Researcher: An aspartate on one of the target's helices sits amid a cluster of nanobody side chains. What are we looking at?

Modeller: The target is methylmalonyl-CoA mutase from a Chloroflexota bacterium, possibly just one domain. All structures and binding effects here are predictions from modelled interfaces, not measurements.

Researcher: The target sequence is: MEDKKVRIILAKLGLDDHSRPLYVLSKAFRDAGMEVINLGPFQTPELVVKAAVDEDADAIGLSFHTVSYIGWIGRVMKVLKMKKREDILLFIGGAIPEEDEEAIEDAGVKGVFRPGTSLEEITDSIISTVKRERWRVVEAKP

The starting nanobody is: DVQLQASGGGSVQAGGSLRLSCVASQNIEDLIAMGWYRQVPGSQRERVALIRIIGNDSAGSVEGRFTISRDNAKNSIYLQMNNLKPEDSAVYYCRAIDDGEYWGQGTQVTVSS

Modelled complex:
């Protein structure tokens, strides 16, 4: 019996053309049994959310190499609200200053992954969060 | 741009209460989140309460003594601070998240023993 697979949209917003991290993440996530739609770079909040809604994704993963991520996150969140899909979980990765993590989490982001976090840690965190928060899986107590 | 004006600070005896207010320049229903932070000189700013406009949830903190609320008609959020202790003395800041992070001017809270 196949297990339900976490489905995630991966993208970079704006003019950032560093797509190698998305390729690496896509492979790791697929190897871990996730379904991945890698939109690549040059995406807009509207296009990313449309893809997530159209694909019935559990999550959106955004990779950042440059600044201005608070504004981009805010726009993604507003588009999710307009489409009544706040249930789709948002994860952020990349060169995020530690002092900005609290504001990003306050905006409703479910995970922030800094450089040096292993692919296994990233994968496990996303899968467990989706199971807990979207799928409402309750583990039996030991 | 979101402009924020915080008020309601002052001096109070330990065990007392204060209610802080923060008025936003725009409809707060259009924001992502708002919250209260405090800072004692020489320390990092710390979050004491959060309200997410998107998702419509909230969290207060500080041993259950502080509660955040909002009034959409007045474009305001509030921080109800009960059973105040001298260690609660700090400058309290209102913050909003929208297309960026916006901070109000601080309001001083001083709790004397």
């Amino acid at each position: 019996m196949e297990d339900k697979k976490v489905r995630i949209i991966l993208a970079k917003l704006g003019l950032d053309d560093h797509s190698r991290p998305l390729y690496v993440l896509s492979k790791a996530f697929r190897d871990a049994g996730m379904e991945v739609i890698n939109l690549g770079p040059f995406q807009t909040p509207e296009l990313v959310v449309k893809a997530a809604v159209d694909e019935d994704a559990d999550a959106i993963g955004l990779s950042f190499h440059t600044v201005s991520y608070i504004g981009w996150i805010g726009r993604v969140m507003k588009v999710l609200k307009m489409k009544k899909r706040e249930d789709i979980l948002l994860f952020i990765g990349g060169a995020i200053p530690e002092e900005d993590e609290e504001a990003i989490e306050d905006a409703g982001v479910k995970g922030v992954f800094r450089p040096g976090t292993s692919l296994e840690e990233i994968t496990d965190s996303i899968i467990s969060t989706v199971k807990r928060e979207r799928w409402r899986v309750v583990e039996a107590k030991p | 741009d979101v402009q924020l004006q915080a008020s309601g600070g002052g001096s109070v005896q330990a065990g007392g209460s204060l209610r802080l207010s923060c008025v936003a320049s725009q409809n707060i229903e259009d924001l992502i989140a708002m919250g209260w932070y405090r800072q004692v000189p020489g320390s990092q700013r710390e979050r004491v309460a959060l309200i997410r406009i998107i998702g419509n949830d909230s969290a207060g903190s500080v041993e259950g003594r502080f509660t955040i609320s909002r009034d959409n008609a007045k474009n305001s959020i509030y921080l109800q601070m009960n059973n105040l202790k001298p260690e609660d003395s700090a400058v309290y800041y209102c913050r909003a998240i929208d297309d960026g992070e916006y901070w109000g001017q601080g309001t001083q809270v001083t709790v004397s023993s």

Modeller: Numbering runs sequentially along each chain, with no antibody scheme. That aspartate is the target's Asp106. It forms salt bridges with the binder's Arg47 and Arg95, hydrogen-bonds with Tyr37, and contacts Leu50 and Ile97. Nearby, the target's Lys78 pairs with the binder's Asp98.

Researcher: What does I32V do in CDR1?

Modeller: It is predicted to strengthen binding. Ile32 lies against the target's Gly74, Lys78 and Ala107; valine keeps these and adds Met77. Losing a methyl group may let it settle more snugly against the helices. This becomes the parent sequence.

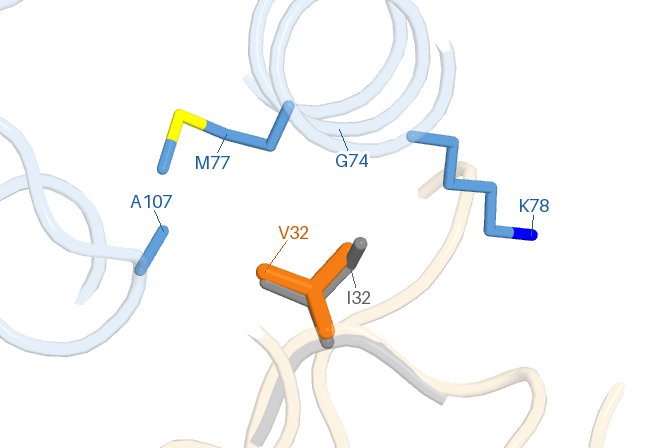
I32V beside the target's Gly74, Met77, Lys78 and Ala107, with the old side chain gray, the new one orange and target residues blue. Each close-up shows one of several predicted models, with close polar atoms joined by dashes; the text follows the consensus of the predictions, so the two can differ.

Researcher: And I54L/E101D?

Modeller: This variant is predicted to bind far worse. In the parent, CDR2's Ile54 rests on the target's Met77, Lys78 and Lys81, while CDR3's Glu101 grazes Ile70 and Ala103. One substitution moves a branch and the other shortens an acid, but without a reliable pose, neither can be singled out.

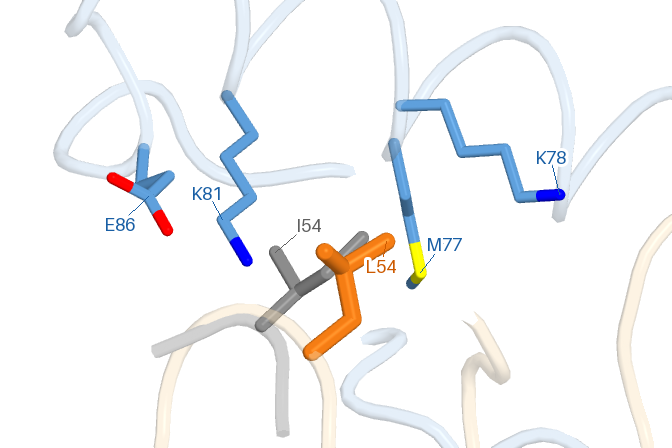
I54L with the target's Met77, Lys78, Lys81 and Glu86.

Researcher: What about E29D/I97V?

Modeller: Predicted binding weakens sharply, and the complex is unresolved. CDR1's Glu29 has a backbone hydrogen bond to the target's Lys81, and CDR3's Ile97 covers Ala103, Asp106 and Ala107. Shortening both side chains might loosen the fit.

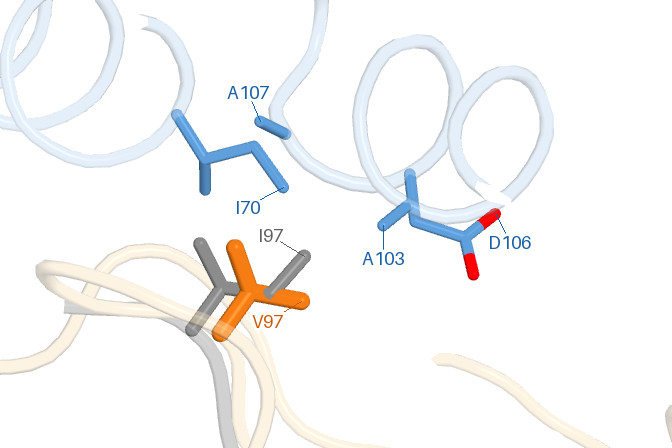
I97V with the target's Ile70, Ala103, Asp106 and Ala107.

Researcher: How does L50I/D98E/E101R fare?

Modeller: It is predicted to bind much worse, with no dependable placement. It rebranches the leucine against the target's Asp106, lengthens the acid paired with Lys78 and reverses a peripheral charge. Salt bridges depend on reach as well as charge, though any of these changes could matter.

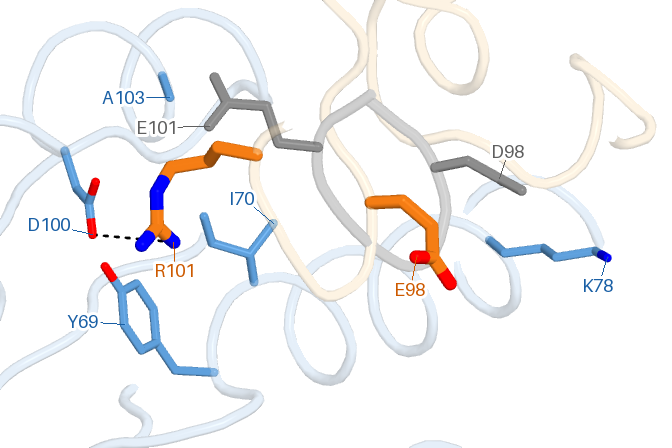
E101R and D98E near the target's Ile70, Lys78, Asp100 and Ala103.

Researcher: And R95Y/D99E, both in CDR3?

Modeller: Together they are predicted to weaken binding greatly, leaving the pose uncertain. Tyrosine cannot reproduce Arg95's salt bridge to the target's Asp106, whereas Asp99 only brushes Gly71. The lost charge is the likelier cause, but it isn't isolated.

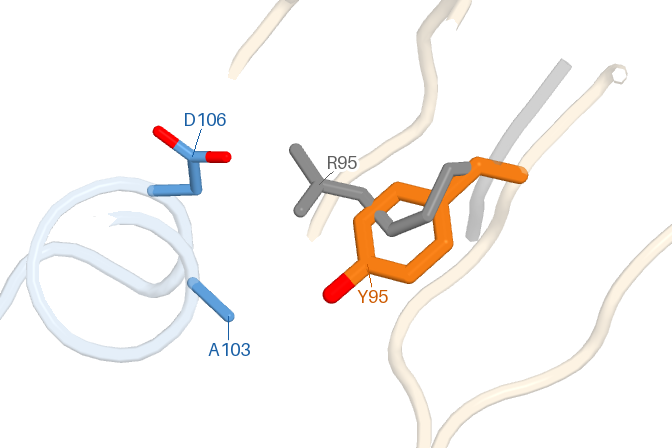
R95Y with the target's Ala103 and Asp106.

Researcher: What happens with V32Y/D99N/E101F?

Modeller: Again the variant is predicted to bind far worse, and no trustworthy pose emerges. A ring may crowd Val32's seat between the target's Gly74 and Ala107. The other substitutions remove charges at the interface's edge and may contribute.

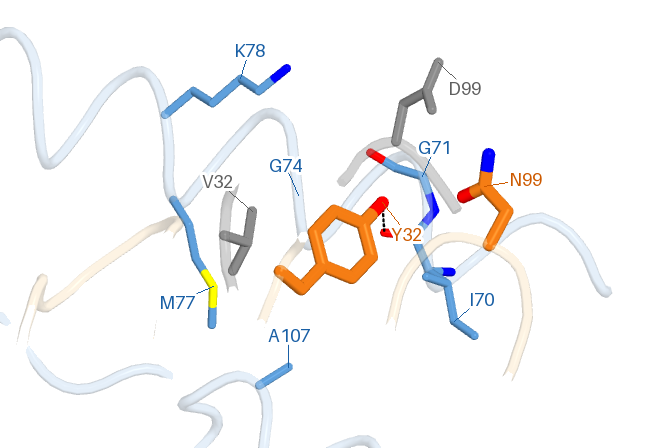
V32Y and D99N near the target's Gly71, Gly74, Met77, Lys78 and Ala107.

Researcher: How about I54T/I97L/E101Q?

Modeller: That is predicted to bind better, and it becomes the parent sequence. Thr54 keeps the target's Met77 and Lys78 but releases Lys81, whose backbone hydrogen bond shifts from the binder's Glu29 to Ile53. Leu97 retains isoleucine's partners, Gln101 now rests on Ala103, and Val32 loses Met77. A neutral glutamine may suit the neighbourhood of the target's acidic Asp100 and Glu102, but the credit belongs to the set.

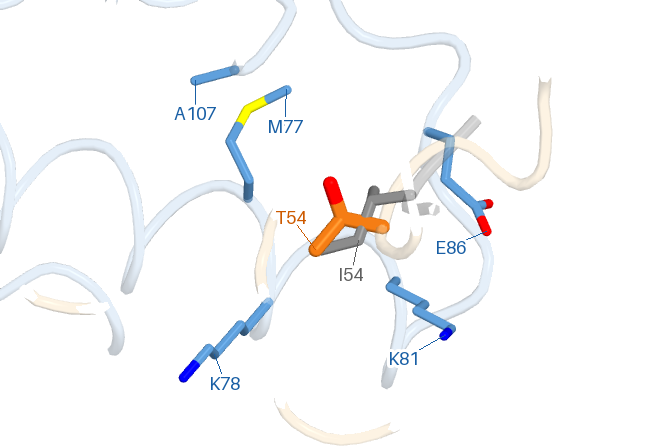
I54T with the target's Met77, Lys78, Lys81, Glu86 and Ala107.

Researcher: What does L50I do alone?

Modeller: It is predicted to weaken binding. This CDR2 position still touches the target's Asp106, and the binder even gains contacts, Arg47 with Glu102 and Thr54 with Lys81. The contacts don't explain the loss; perhaps branching nearer the backbone fits less well.

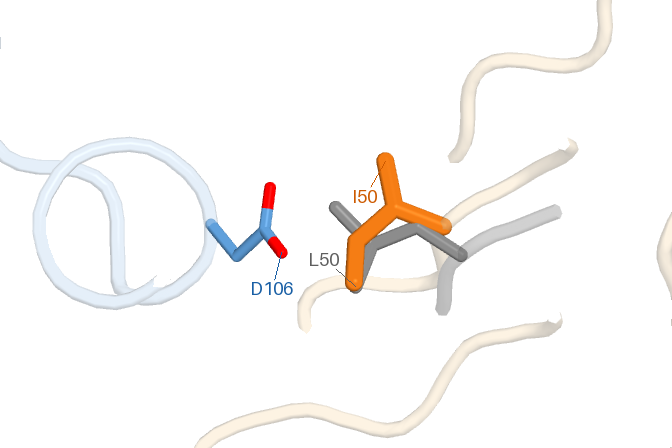
L50I beside the target's Asp106.

Researcher: And I53E/G100I?

Modeller: The pair is predicted to bind far worse. Glu53 keeps the backbone hydrogen bond to the target's Lys81, and Ile100, like glycine, only skims Ile70. Elsewhere, the binder's Val32 trades Lys78 for Ile70, Asp30 loses a backbone hydrogen bond to Lys78, and Leu97 leaves Ala107. This suggests the loops shift off their seats.

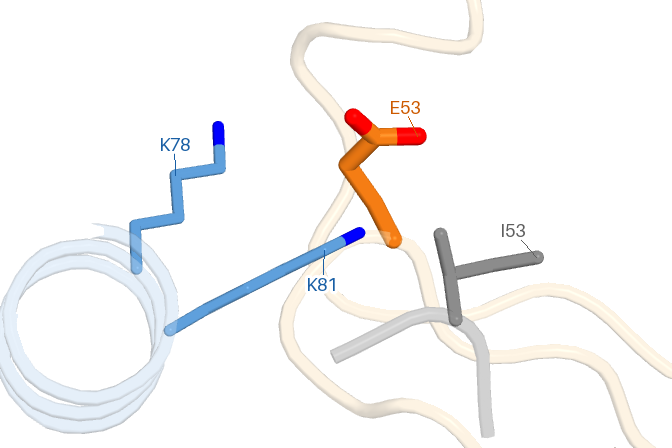
I53E with the target's Lys78 and Lys81.

Researcher: What about T54W?

Modeller: Tryptophan is predicted to weaken binding. It keeps the target's Met77 but loses Lys78, and the binder's Ile53 loses its hydrogen bond to Lys81. The large ring probably displaces the loop.

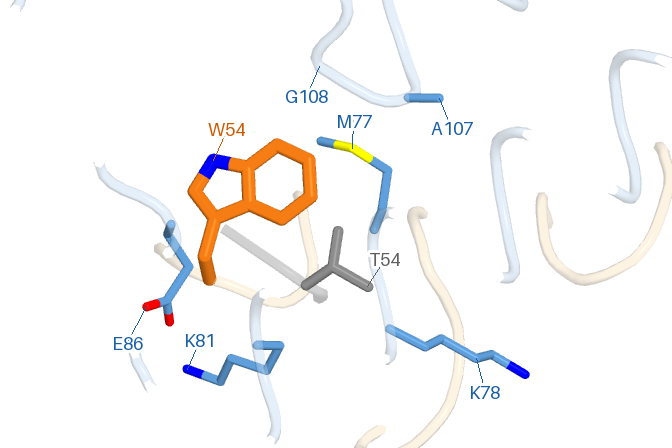
T54W with the target's Met77, Lys78, Lys81 and Glu86.

Researcher: And T54K/Q101F?

Modeller: That variant is predicted to bind much worse, with no convincing pose. Lysine brings positive charge near the target's Lys78 and Lys81, and phenylalanine replaces the glutamine on Ala103. Repulsion or bulk could be responsible.

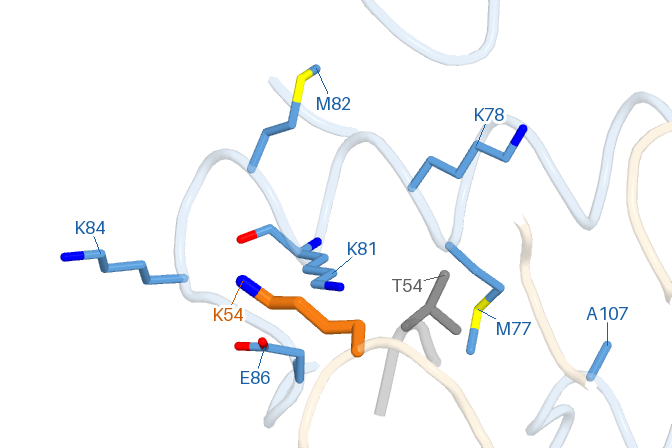
T54K, overlaid on the parent's pose, near the target's Met77, Lys78, Lys81 and Glu86.

Researcher: How does L31I/T54I compare?

Modeller: It is predicted to bind worse. In CDR1, position 31 loses its faint touch on the target's Lys78. Ile54 keeps Met77 and swaps Lys78 for Glu86, while Ile53 gains Lys81 and Gln101 leaves Ala103. This fits a preference for threonine at 54 without establishing it.

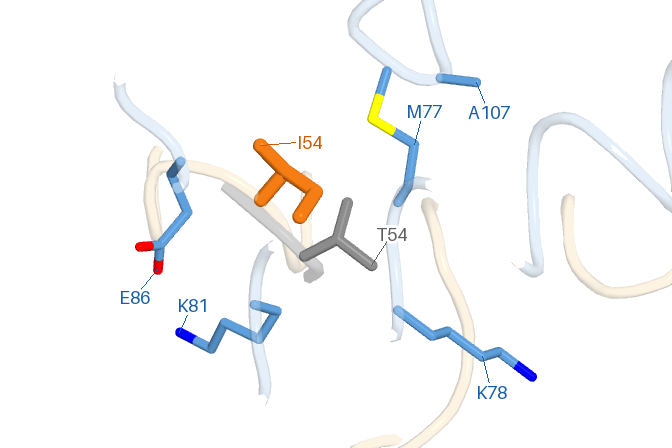
T54I with the target's Met77, Lys78, Lys81 and Glu86.

Researcher: What about V32I/L50M/L97I?

Modeller: These are predicted to weaken binding substantially. Ile32 and Met50 keep their predecessors' partners, but Ile97 loses the target's Asp106. The binder's Thr54 also loses Lys78, while Gln101 gains Ile70. All the substitutions stay hydrophobic, so shape seems to matter, as I32V suggested.

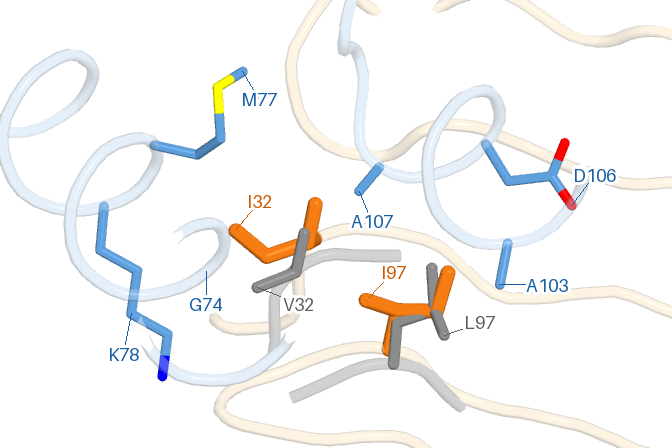
V32I and L97I with the target's Gly74, Lys78, Ala103, Asp106 and Ala107.

Researcher: And M34I/G100S?

Modeller: This one is predicted to bind better and becomes the parent sequence. CDR1's position 34 has no stable target contact before or after, and Ser100 still just grazes the target's Ile70. However, Val32 regains Met77, Ile53 settles against Lys81, and Thr54 exchanges Lys78 for Glu86. The effect looks indirect, perhaps through loop positioning.

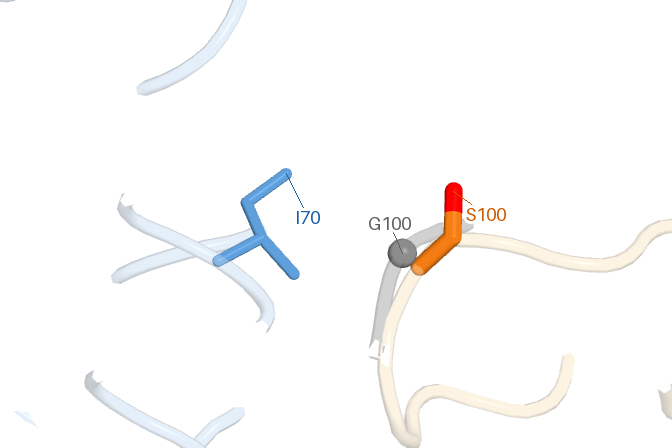
G100S beside the target's Ile70.

Researcher: What does L50F do?

Modeller: It is predicted to weaken binding. The ring still touches the target's Asp106, but the binder's Arg52 stops lying against that residue and picks up Ala107. Val32 loses Met77 and Ile53 loses Lys81, although Thr54 regains Lys78. The extra bulk apparently nudges the surrounding fit.

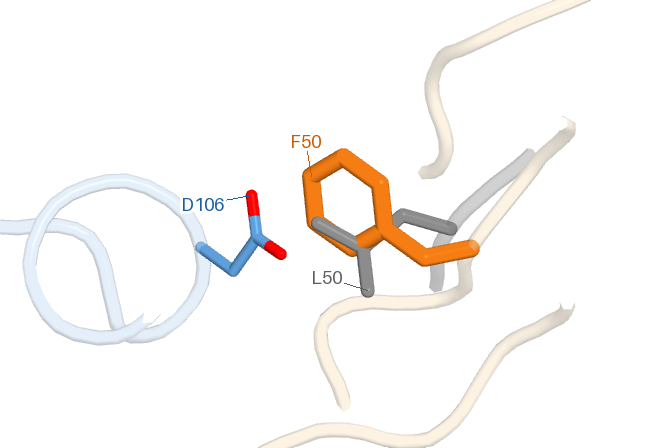
L50F beside the target's Asp106.

Researcher: How about I53Y/T54R?

Modeller: The variant is predicted to bind worse. Tyr53 preserves contact with the target's Lys78 and Lys81, but Arg54 gives up Met77 and Glu86 and merely brushes Lys81. Val32 also loses Met77, and Arg52 its packing against Asp106. A long cation may be unwelcome beside these lysines, though tyrosine could contribute.

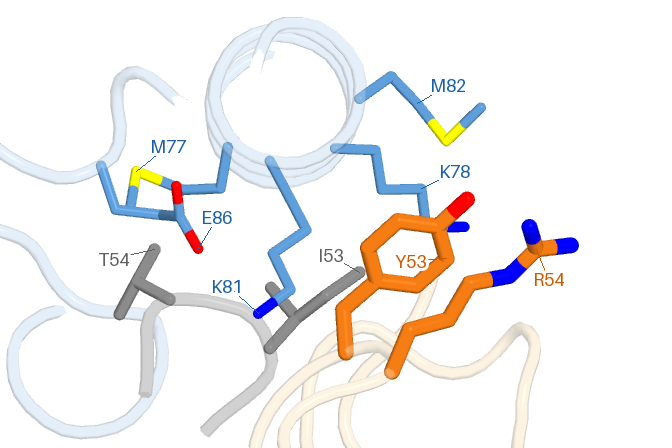
I53Y and T54R with the target's Met77, Lys78, Lys81 and Glu86.

Researcher: And V32F/I53L?

Modeller: They are predicted to weaken binding severely, leaving no credible pose. Phenylalanine puts a ring in valine's close-fitting spot by the target's Gly74, while leucine reshapes the side chain lying on Lys78 and Lys81. Crowding at 32 would echo the tyrosine variant, but neither ring appears alone.

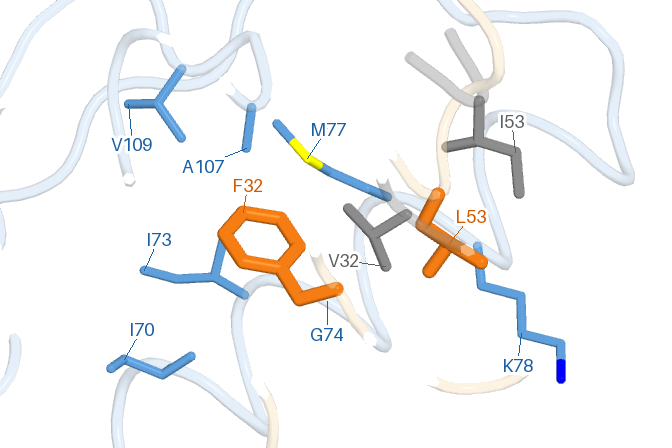
V32F and I53L with the target's Gly74, Met77, Lys78 and Ala107.

Researcher: Which design comes out best overall?

Modeller: The one carrying I32V/M34I/I54T/I97L/G100S/E101Q. It is predicted to bind far better than the start, with a confidently modelled interface.

Its sequence is: DVQLQASGGGSVQAGGSLRLSCVASQNIEDLVAIGWYRQVPGSQRERVALIRITGNDSAGSVEGRFTISRDNAKNSIYLQMNNLKPEDSAVYYCRALDDSQYWGQGTQVTVSS

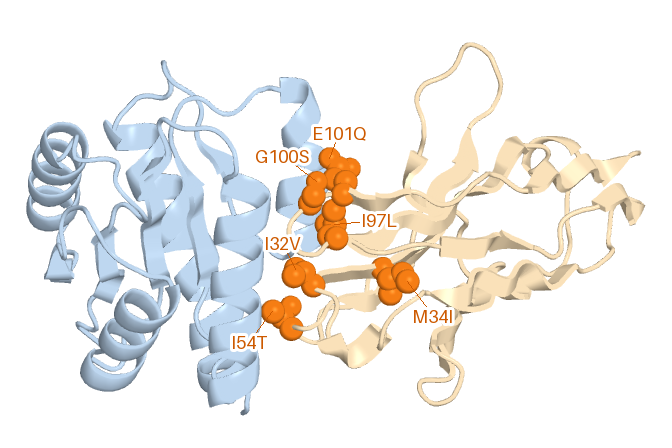
The final complex, with the target pale blue, the binder pale orange and side chains that differ from the start as orange spheres.

Researcher: So what does this target want from a binder?

Modeller: The predictions favor surrounding its Asp106 with the binder's Arg47 and Arg95 for salt bridges, Tyr37 and Arg52 for hydrogen bonds, and Leu50 and Leu97 for packing. Arg95 also pairs with the target's Glu102, and Asp98 with Lys78. Several of these positions never vary, so their support is structural only.

Along the target's Gly74 to Lys81 stretch, the predictions favor compact side chains: valine at binder position 32, isoleucine at 53 and threonine at 54. Neutral glutamine at 101 and serine at 100 belong to favored combinations. Avoid isoleucine or phenylalanine at 50 and tryptophan at 54. On less direct evidence, also avoid rings at 32, positive charge at 54 and losing the arginine at 95.